# A minibinder for indolepyruvate oxidoreductase subunit beta

How do you hold a protein by an exposed strand? Its backbone offers hydrogen bonds, but water can make those too, and the surrounding surface mixes greasy, aromatic and charged side chains. That is the problem posed by our target, indolepyruvate oxidoreductase subunit beta from an unclassified Candidatus Bathyarchaeota archaeon.

Here is the target, possibly a single domain: MEKFSRRLIFIGVGGQGVVLVTRIISQSVVEEGYRVVIGETHGQAIRGGTTLTHMLYGEEEIYSPLIMKGTADAIIGFEPMETVRALPYLRRGGVVVYNRHPVHPVTVKIGEEEYPTPGELFSKINSIDGRVYGLDATKIAEELGSRRVANILLLGVMTGAFDLGIQLDTIRESIMRNVPPGTVEANLKAFNKGIEYAKREQPSRKHKNFL

And here is our starting minibinder, 73 residues long: MIIFEVLTAEPISEEELEKLLEGFLEFAKEVLKDFGDDDDDDDYVVEFKVWDKDDDEPSTVKLTLRDDDDDDD

Predicted structure:
């Protein structure tokens, strides 16, 4: 019996709700009896800096959150330019879920960098050896009633696109416990919408007799 | 700012804690390579958090890391 493990990278800009998503997953993992180790880095002291999270969990003995380049199973990118920065972490055949809605980092806002064109970002992300699920999660969340559920929408896409090794009901219960009480219904709707998106975008859901 | 967080369903032994501290140092070392040198104004706040599933709140230790090259006194 092989021990299961997952290596996840989350990346975005401060204020996009990255921490809420990582908390939901980590609590779900512990609820199911596994260890999770998380390493978070935040950018410079300037508000809106890059947030990068390494998360490792599973049945293996895990003592470091450090994900070596080329070894991540999946990336959840909350911002397109930041997603490109994380691509070196992804293993061959890995999964990328990302929000296409740009949030310009401070370096762009103050003129130190130019923001790449949407075509450049799309081309870089979609050139990986793996599966890519890209959507304007911010716009879809807005159409659902609030931009603030975009993070949970992305979590839904990841849940449908990639086997997290966690039961769906465990994740749903963690969402209900961690989001503000008046927002539970909206967040669950966004979560389900994300799962539906991922199922529609998959190339095949046929039964397979292979490894 | 660097946050290192361990959540676990089982209690952590002293031997495992030592390994986790080594893992924390490895992670911090790799992250600090990305910042270059000479950040006198930048303190790195490190939070080491340990939870088990029976705890309501994590046990947290906060540290401030500074690159003080001149003297180790």
């Amino acid at each position: 019996m092989e021990k299961f493990s997952r290596r996840l990278i989350f990346i975005g800009v401060g204020g996009q709700g990255v921490v809420l998503v990582t908390r939901i997953i980590s609590q779900s993992v512990v609820e199911e009896g596994y260890r999770v180790v998380i390493g978070e880095t935040h950018g410079q002291a300037i508000r809106g800096g890059t947030t990068l999270t390494h998360m490792l969990y599973g049945e293996e003995e895990i003592y470091s959150p450090l994900i070596m380049k080329g070894t991540a199973d999946a990336i959840i990118g909350f911002e397109p330019m930041e997603t490109v920065r994380a691509l070196p972490y992804l293993r061959r055949g890995g999964v990328v879920v990302y929000n296409r809605h740009p949030v310009h980092p401070v370096t762009v806002k103050i003129g130190e960098e130019e923001y790449p064109t949407p075509g450049e970002l799309f081309s870089k992300i979609n050139s990986i050896d793996g599966r890519v699920y890209g959507l304007d999660a911010t716009k879809i969340a807005e159409e659902l009633g609030s931009r603030r559920v975009a993070n949970i929408l992305l979590l839904g896409v990841m849940t449908g696109a990639f086997d997290l090794g966690i039961q769906l009901d465990t994740i749903r219960e963690s969402i209900m416990r961690n989001v503000p009480p008046g927002t539970v219904e909206a967040n669950l709707k966004a979560f389900n919408k994300g799962i539906e998106y991922a199922k529609r975008e998959q190339p095949s859901r046929k039964h397979k007799n292979f490894l | 700012m660097i946050i290192f967080e361990v959540l676990t369903a089982e209690p952590i032994s002293e031997e495992e804690l030592e390994k986790l501290l080594e893992g924390f140092l490895e992670f911090a070392k790799e992250v600090l390579k990305d910042f270059g040198d000479d950040d006198d104004d930048d303190d790195y706040v490190v939070e080491f958090k340990v939870w088990d599933k029976d705890d309501d709140e994590p046990s947290t230790v906060k540290l401030t890391l500074r690159d003080d090259d001149d003297d180790d006194d």

The binder's first strand pairs with the target's strand, and its first helix lies alongside. In each round, a script mutates the current lead. Every structure and binding change you will meet is computed, a prediction of the interface rather than a measurement.

## Round 1: Leu7Lys

We begin on the binder's strand, where Leu7 touches target Val30 and pairs with the backbone of Val36. I'd call Leu7Lys neutral for predicted binding. Lysine keeps the pairing and trades Val30 for a hydrogen bond to target Ser26, apparently an even exchange. We keep the starting design.

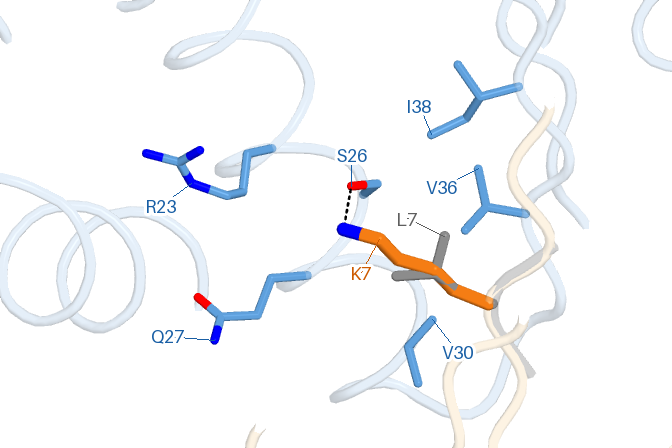
Leu7Lys near target Ser26, Val30 and Val36, with the old side chain gray, the new one orange and target residues blue. The close-ups each come from a single predicted structure, whose polar contacts are dashed; the text follows the consensus of the predictions, so the two can differ.

## Round 2: Ile12Leu

Ile12, in the following loop, only grazes target Arg35. Mutate it to leucine, and the binder is expected to bind about as strongly. The contact stays marginal, so reshaping the side chain probably matters little. The lead stands.

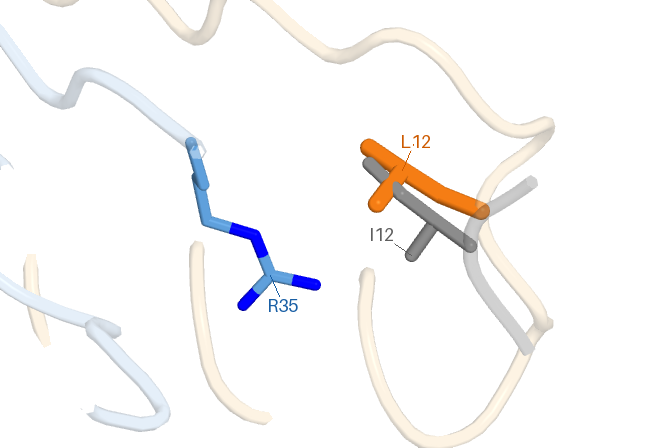
Ile12Leu beside target Arg35.

## Round 3: Asp34Glu

Asp34, on the binder's helix, has no steady partner on the target. Against the current lead, Asp34Glu's modelled hold is neither firmer nor looser. The longer acid forms a salt bridge with target Lys69, but perhaps that barely repays the water both charges give up. We leave it behind.

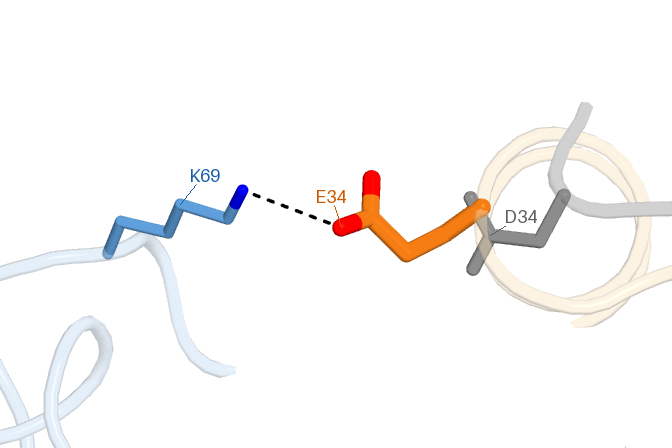
Asp34Glu with target Lys69.

## Round 4: Lys19Arg

Earlier in that helix, Lys19 rests against target Tyr63. I'd call Lys19Arg a draw in the prediction. Arginine offers the same charge and meets the same ring, which probably explains it. Lysine stays.

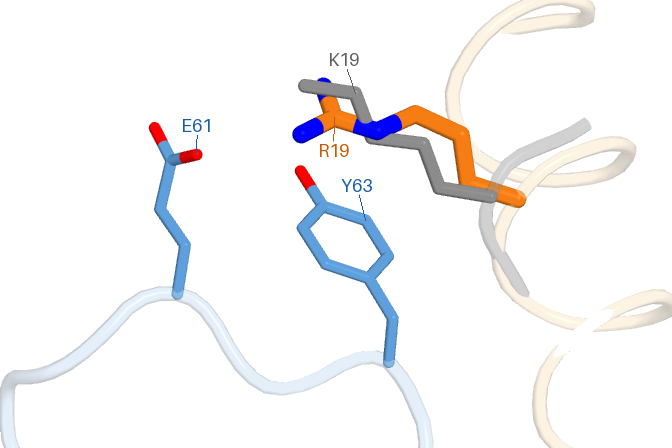
Lys19Arg near target Glu61 and Tyr63.

## Round 5: Ala9Lys

Ala9, just beyond the binder's strand, touches target Gly33. Put lysine here, and the binder is predicted to bind more strongly, giving us a new lead.

Lys9 lies against Val30 and Glu31 of a target helix, so its reach likely helps. Elsewhere, binder Gly23 hydrogen-bonds through its backbone to target Ser64, and binder Asp34 forms a salt bridge with target Lys69. Similar contacts arose in neutral rounds, making them weaker explanations.

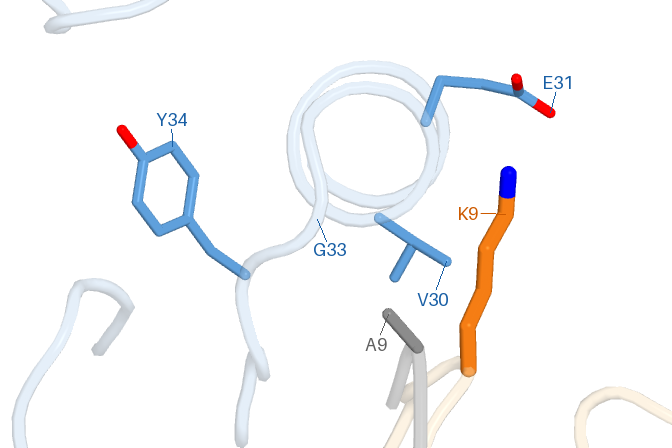
Ala9Lys among target Val30, Glu31, Gly33 and Tyr34.

## Round 6: Asp34Tyr

Now we replace Asp34, with its salt bridge to target Lys69, by tyrosine. The computed grip is about the same as the current lead's. The ring meets target Lys69 and Tyr89, and the residue hydrogen-bonds to the backbone of Arg85, perhaps just offsetting the lost charge pair. We retain aspartate.

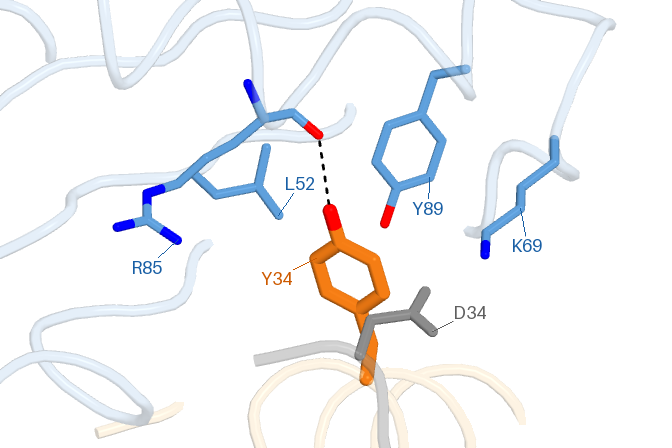
Asp34Tyr near target Lys69, Arg85 and Tyr89.

## Round 7: Leu20Tyr

Leu20, on the binder's helix, leans on target Tyr63. I'd call Leu20Tyr a winner for predicted binding, and we carry it forward.

Tyrosine preserves that packing and adds a hydrogen bond to target Arg35, which also gains a salt bridge from binder Glu10. A ring with a polar tip plausibly suits a spot between an aromatic residue and a charged one.

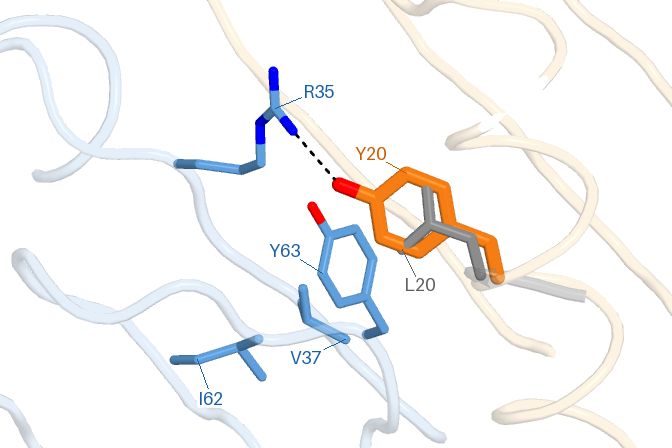
Leu20Tyr with target Arg35, Val37, Ile62 and Tyr63.

## Round 8: Glu5Thr and Thr8Ser

On the binder's strand, Glu5 pairs with the backbone of target Ile38 and sits near the like charge of Glu40, while Thr8 touches target Arg35. With Glu5Thr and Thr8Ser together, the binder should bind just as strongly, according to the prediction.

The charge clash disappears and Ser8 hydrogen-bonds to target Arg35, but binder Glu10 loses its salt bridge there. Gains and losses may cancel, and we adopt neither mutation.

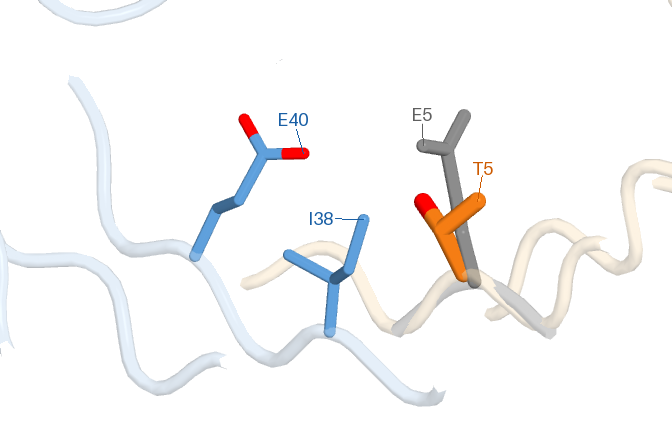
Glu5Thr beside target Ile38 and Glu40.

## Round 9: Phe35Tyr

Binder Phe35 ends the helix, touching target Ile46, Leu52 and Tyr89 and hydrogen-bonding backbone to backbone with Arg47. Compared with the current lead, Phe35Tyr's predicted hold is essentially unchanged. Yet tyrosine makes no steady target contact, suggesting that this end of the helix contributes little. Phenylalanine stays.

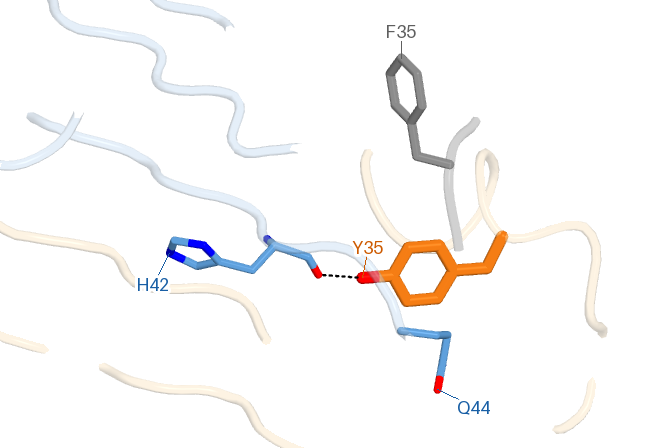
Phe35Tyr near target His42 and Gln44, with the old binder laid onto the new pose.

## Round 10: Met1Thr and Glu30Leu

Binder Met1 pairs with the backbone of target His42, and binder Glu30, on the helix, touches target Leu66. I'd call Met1Thr with Glu30Leu a loser for predicted binding, so the lead is unchanged.

Both contacts survive, and Thr1 even packs against His42. Binder Asp34 loses its salt bridge, but that also happened in neutral rounds. The contacts don't explain the drop, and we can't blame either mutation alone.

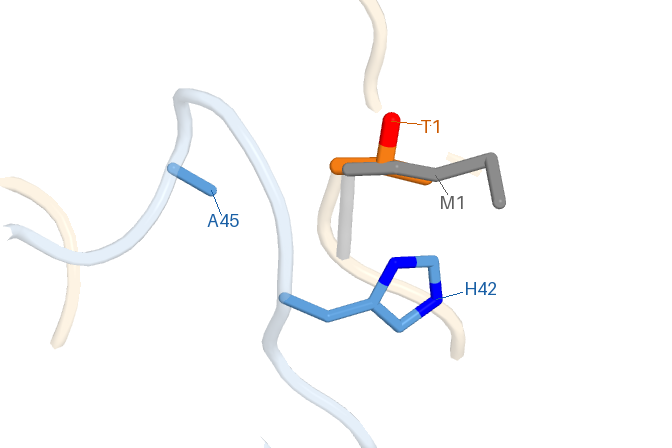
Met1Thr near target His42 and Ala45.

## Round 11: Glu5Thr and Leu7Lys

Binder Glu5 still sits near target Glu40, and binder Leu7 packs against target Val36. Combine Glu5Thr with Leu7Lys, and we expect stronger binding. Both enter the lead.

The backbone pairing holds, Lys7 still touches Val36, and the like-charge contact is gone. Less negative charge may suit this strand, and threonine generally favors sheets. But each mutation has appeared in a neutral variant, and neither is isolated on this lead, so the credit goes to the pair.

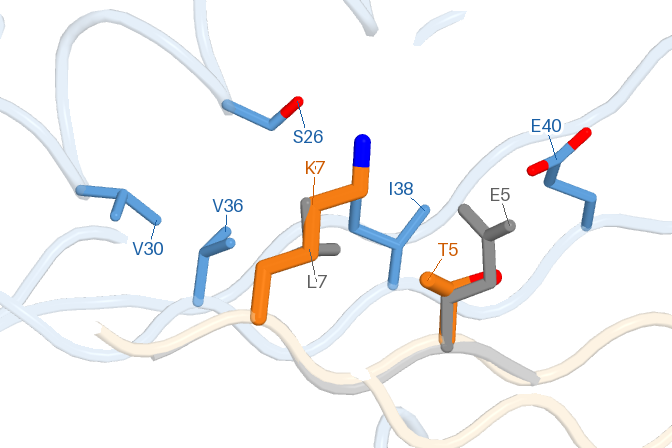
Leu7Lys and Glu5Thr along target Val36, Ile38 and Glu40.

## Round 12: Phe4Met

Phe4, on the binder's strand, packs against target Val37 and Pro65. Judged against the current lead, Phe4Met's modelled hold is firmer, and we keep it. Methionine retains only the Pro65 contact, so the contacts don't account for the gain. Perhaps a flexible chain fits more comfortably than a rigid ring.

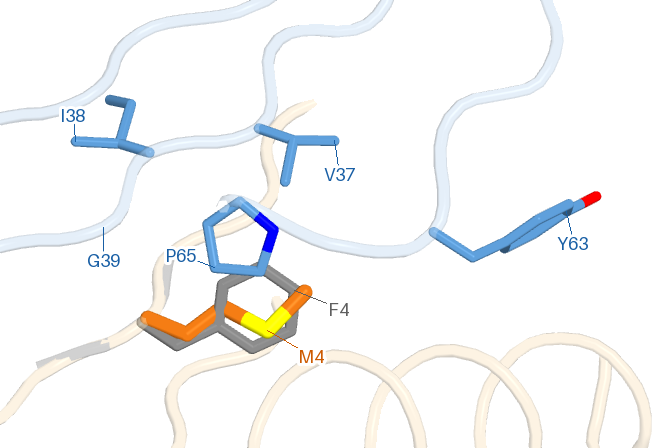
Phe4Met near target Val37, Tyr63 and Pro65.

## Round 13: Met4Leu and Lys7Pro

Binder Met4 touches target Pro65, and binder Lys7 pairs with the backbone of target Val36. I'd call Met4Leu with Lys7Pro a loss for predicted binding, and we discard it.

Leucine still reaches Pro65. Proline touches target Val36 and Ile38, but the backbone hydrogen bond vanishes, and binder residues 6 and 8 lose their packing. Lacking an amide hydrogen, proline is the natural suspect, though leucine may contribute.

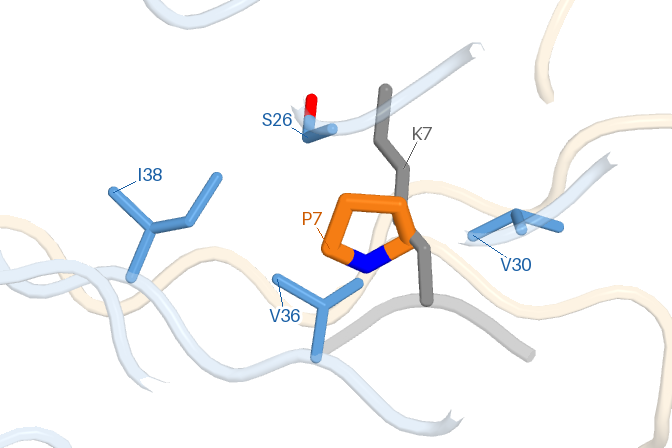
Lys7Pro near target Val30, Val36 and Ile38.

## Round 14: Phe27Leu and Val31Pro

On the binder's helix, Phe27 nestles among target Gly39, Thr41, His54, Pro65 and Leu66, while Val31 touches Thr41. Make Phe27Leu and Val31Pro together, and the binder is predicted to bind far less strongly. The lead stands.

Leu27 reaches only target Ser64, Pro65 and Leu66, and Pro31 has no steady contact. The smaller side chain may underfill the hollow, and proline may distort the helix, but we can't separate those effects.

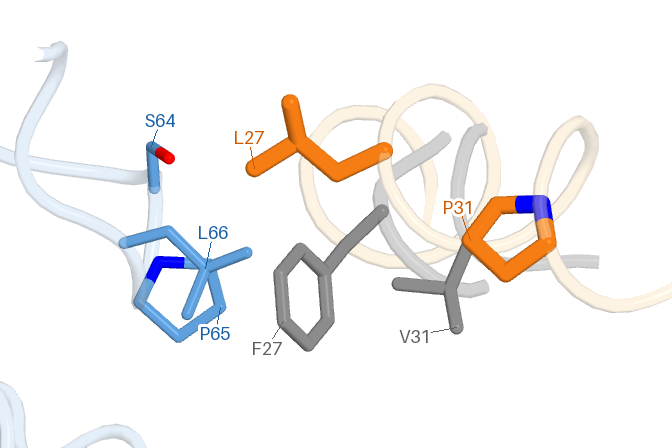
Phe27Leu and Val31Pro with target Ser64, Pro65 and Leu66, the old binder laid onto the new pose.

## Round 15: Tyr20Leu

Binder Tyr20 packs against target Tyr63 and hydrogen-bonds to Arg35. With Tyr20Leu, the computed hold is looser than the current lead's, so tyrosine stays. Leucine still meets Tyr63, but the hydrogen bond goes, along with binder Glu10's salt bridge to Arg35. This mirrors round 7 and supports the idea that the polar contacts matter.

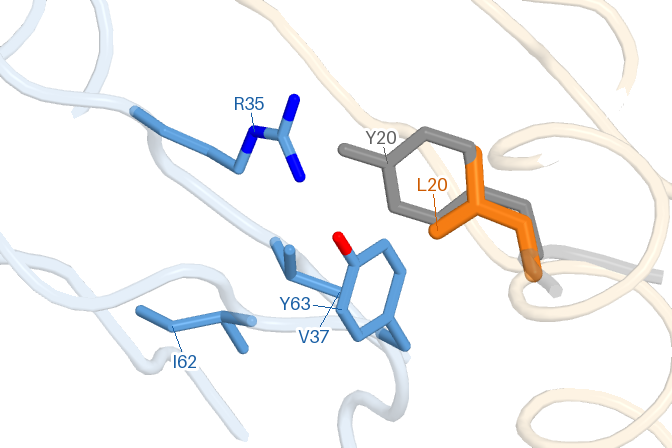
Tyr20Leu with target Arg35, Val37, Ile62 and Tyr63.

## What this target wants

Our best design comes from round 12 and carries Phe4Met, Glu5Thr, Leu7Lys, Ala9Lys and Leu20Tyr. Its interface is modelled with confidence, and its predicted binding is far better than the starting design's.

Here is its sequence: MIIMTVKTKEPISEEELEKYLEGFLEFAKEVLKDFGDDDDDDDYVVEFKVWDKDDDEPSTVKLTLRDDDDDDD

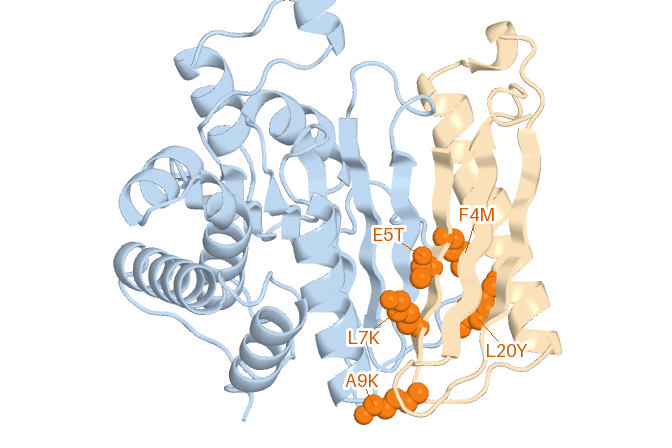
The whole final complex, with the target pale blue, the binder pale orange and side chains that differ from the start as orange spheres.

The predictions favor an unbroken strand, with binder positions 1, 3, 5 and 7 pairing with the backbones of target His42, Glu40, Ile38 and Val36. Along it, they prefer methionine to phenylalanine at 4, against target Pro65, and threonine at 5 together with lysine at 7. At 9, they favor lysine, long enough to reach target Val30 and Glu31.

On the binder's helix, they favor tyrosine at 20, linking target Tyr63 and Arg35, with binder Glu10 and Glu16 also engaging that arginine. They support keeping the large ring of Phe27 and the hydrophobic Val31 against target Thr41, though these were only changed together. The substitutions tried at binder positions 12, 19, 34 and 35 make little difference.

Finally, the predictions argue against pairing Met1Thr with Glu30Leu, against returning position 20 to leucine, and against proline in the paired strand or the contacting helix, remembering that each proline came with another mutation.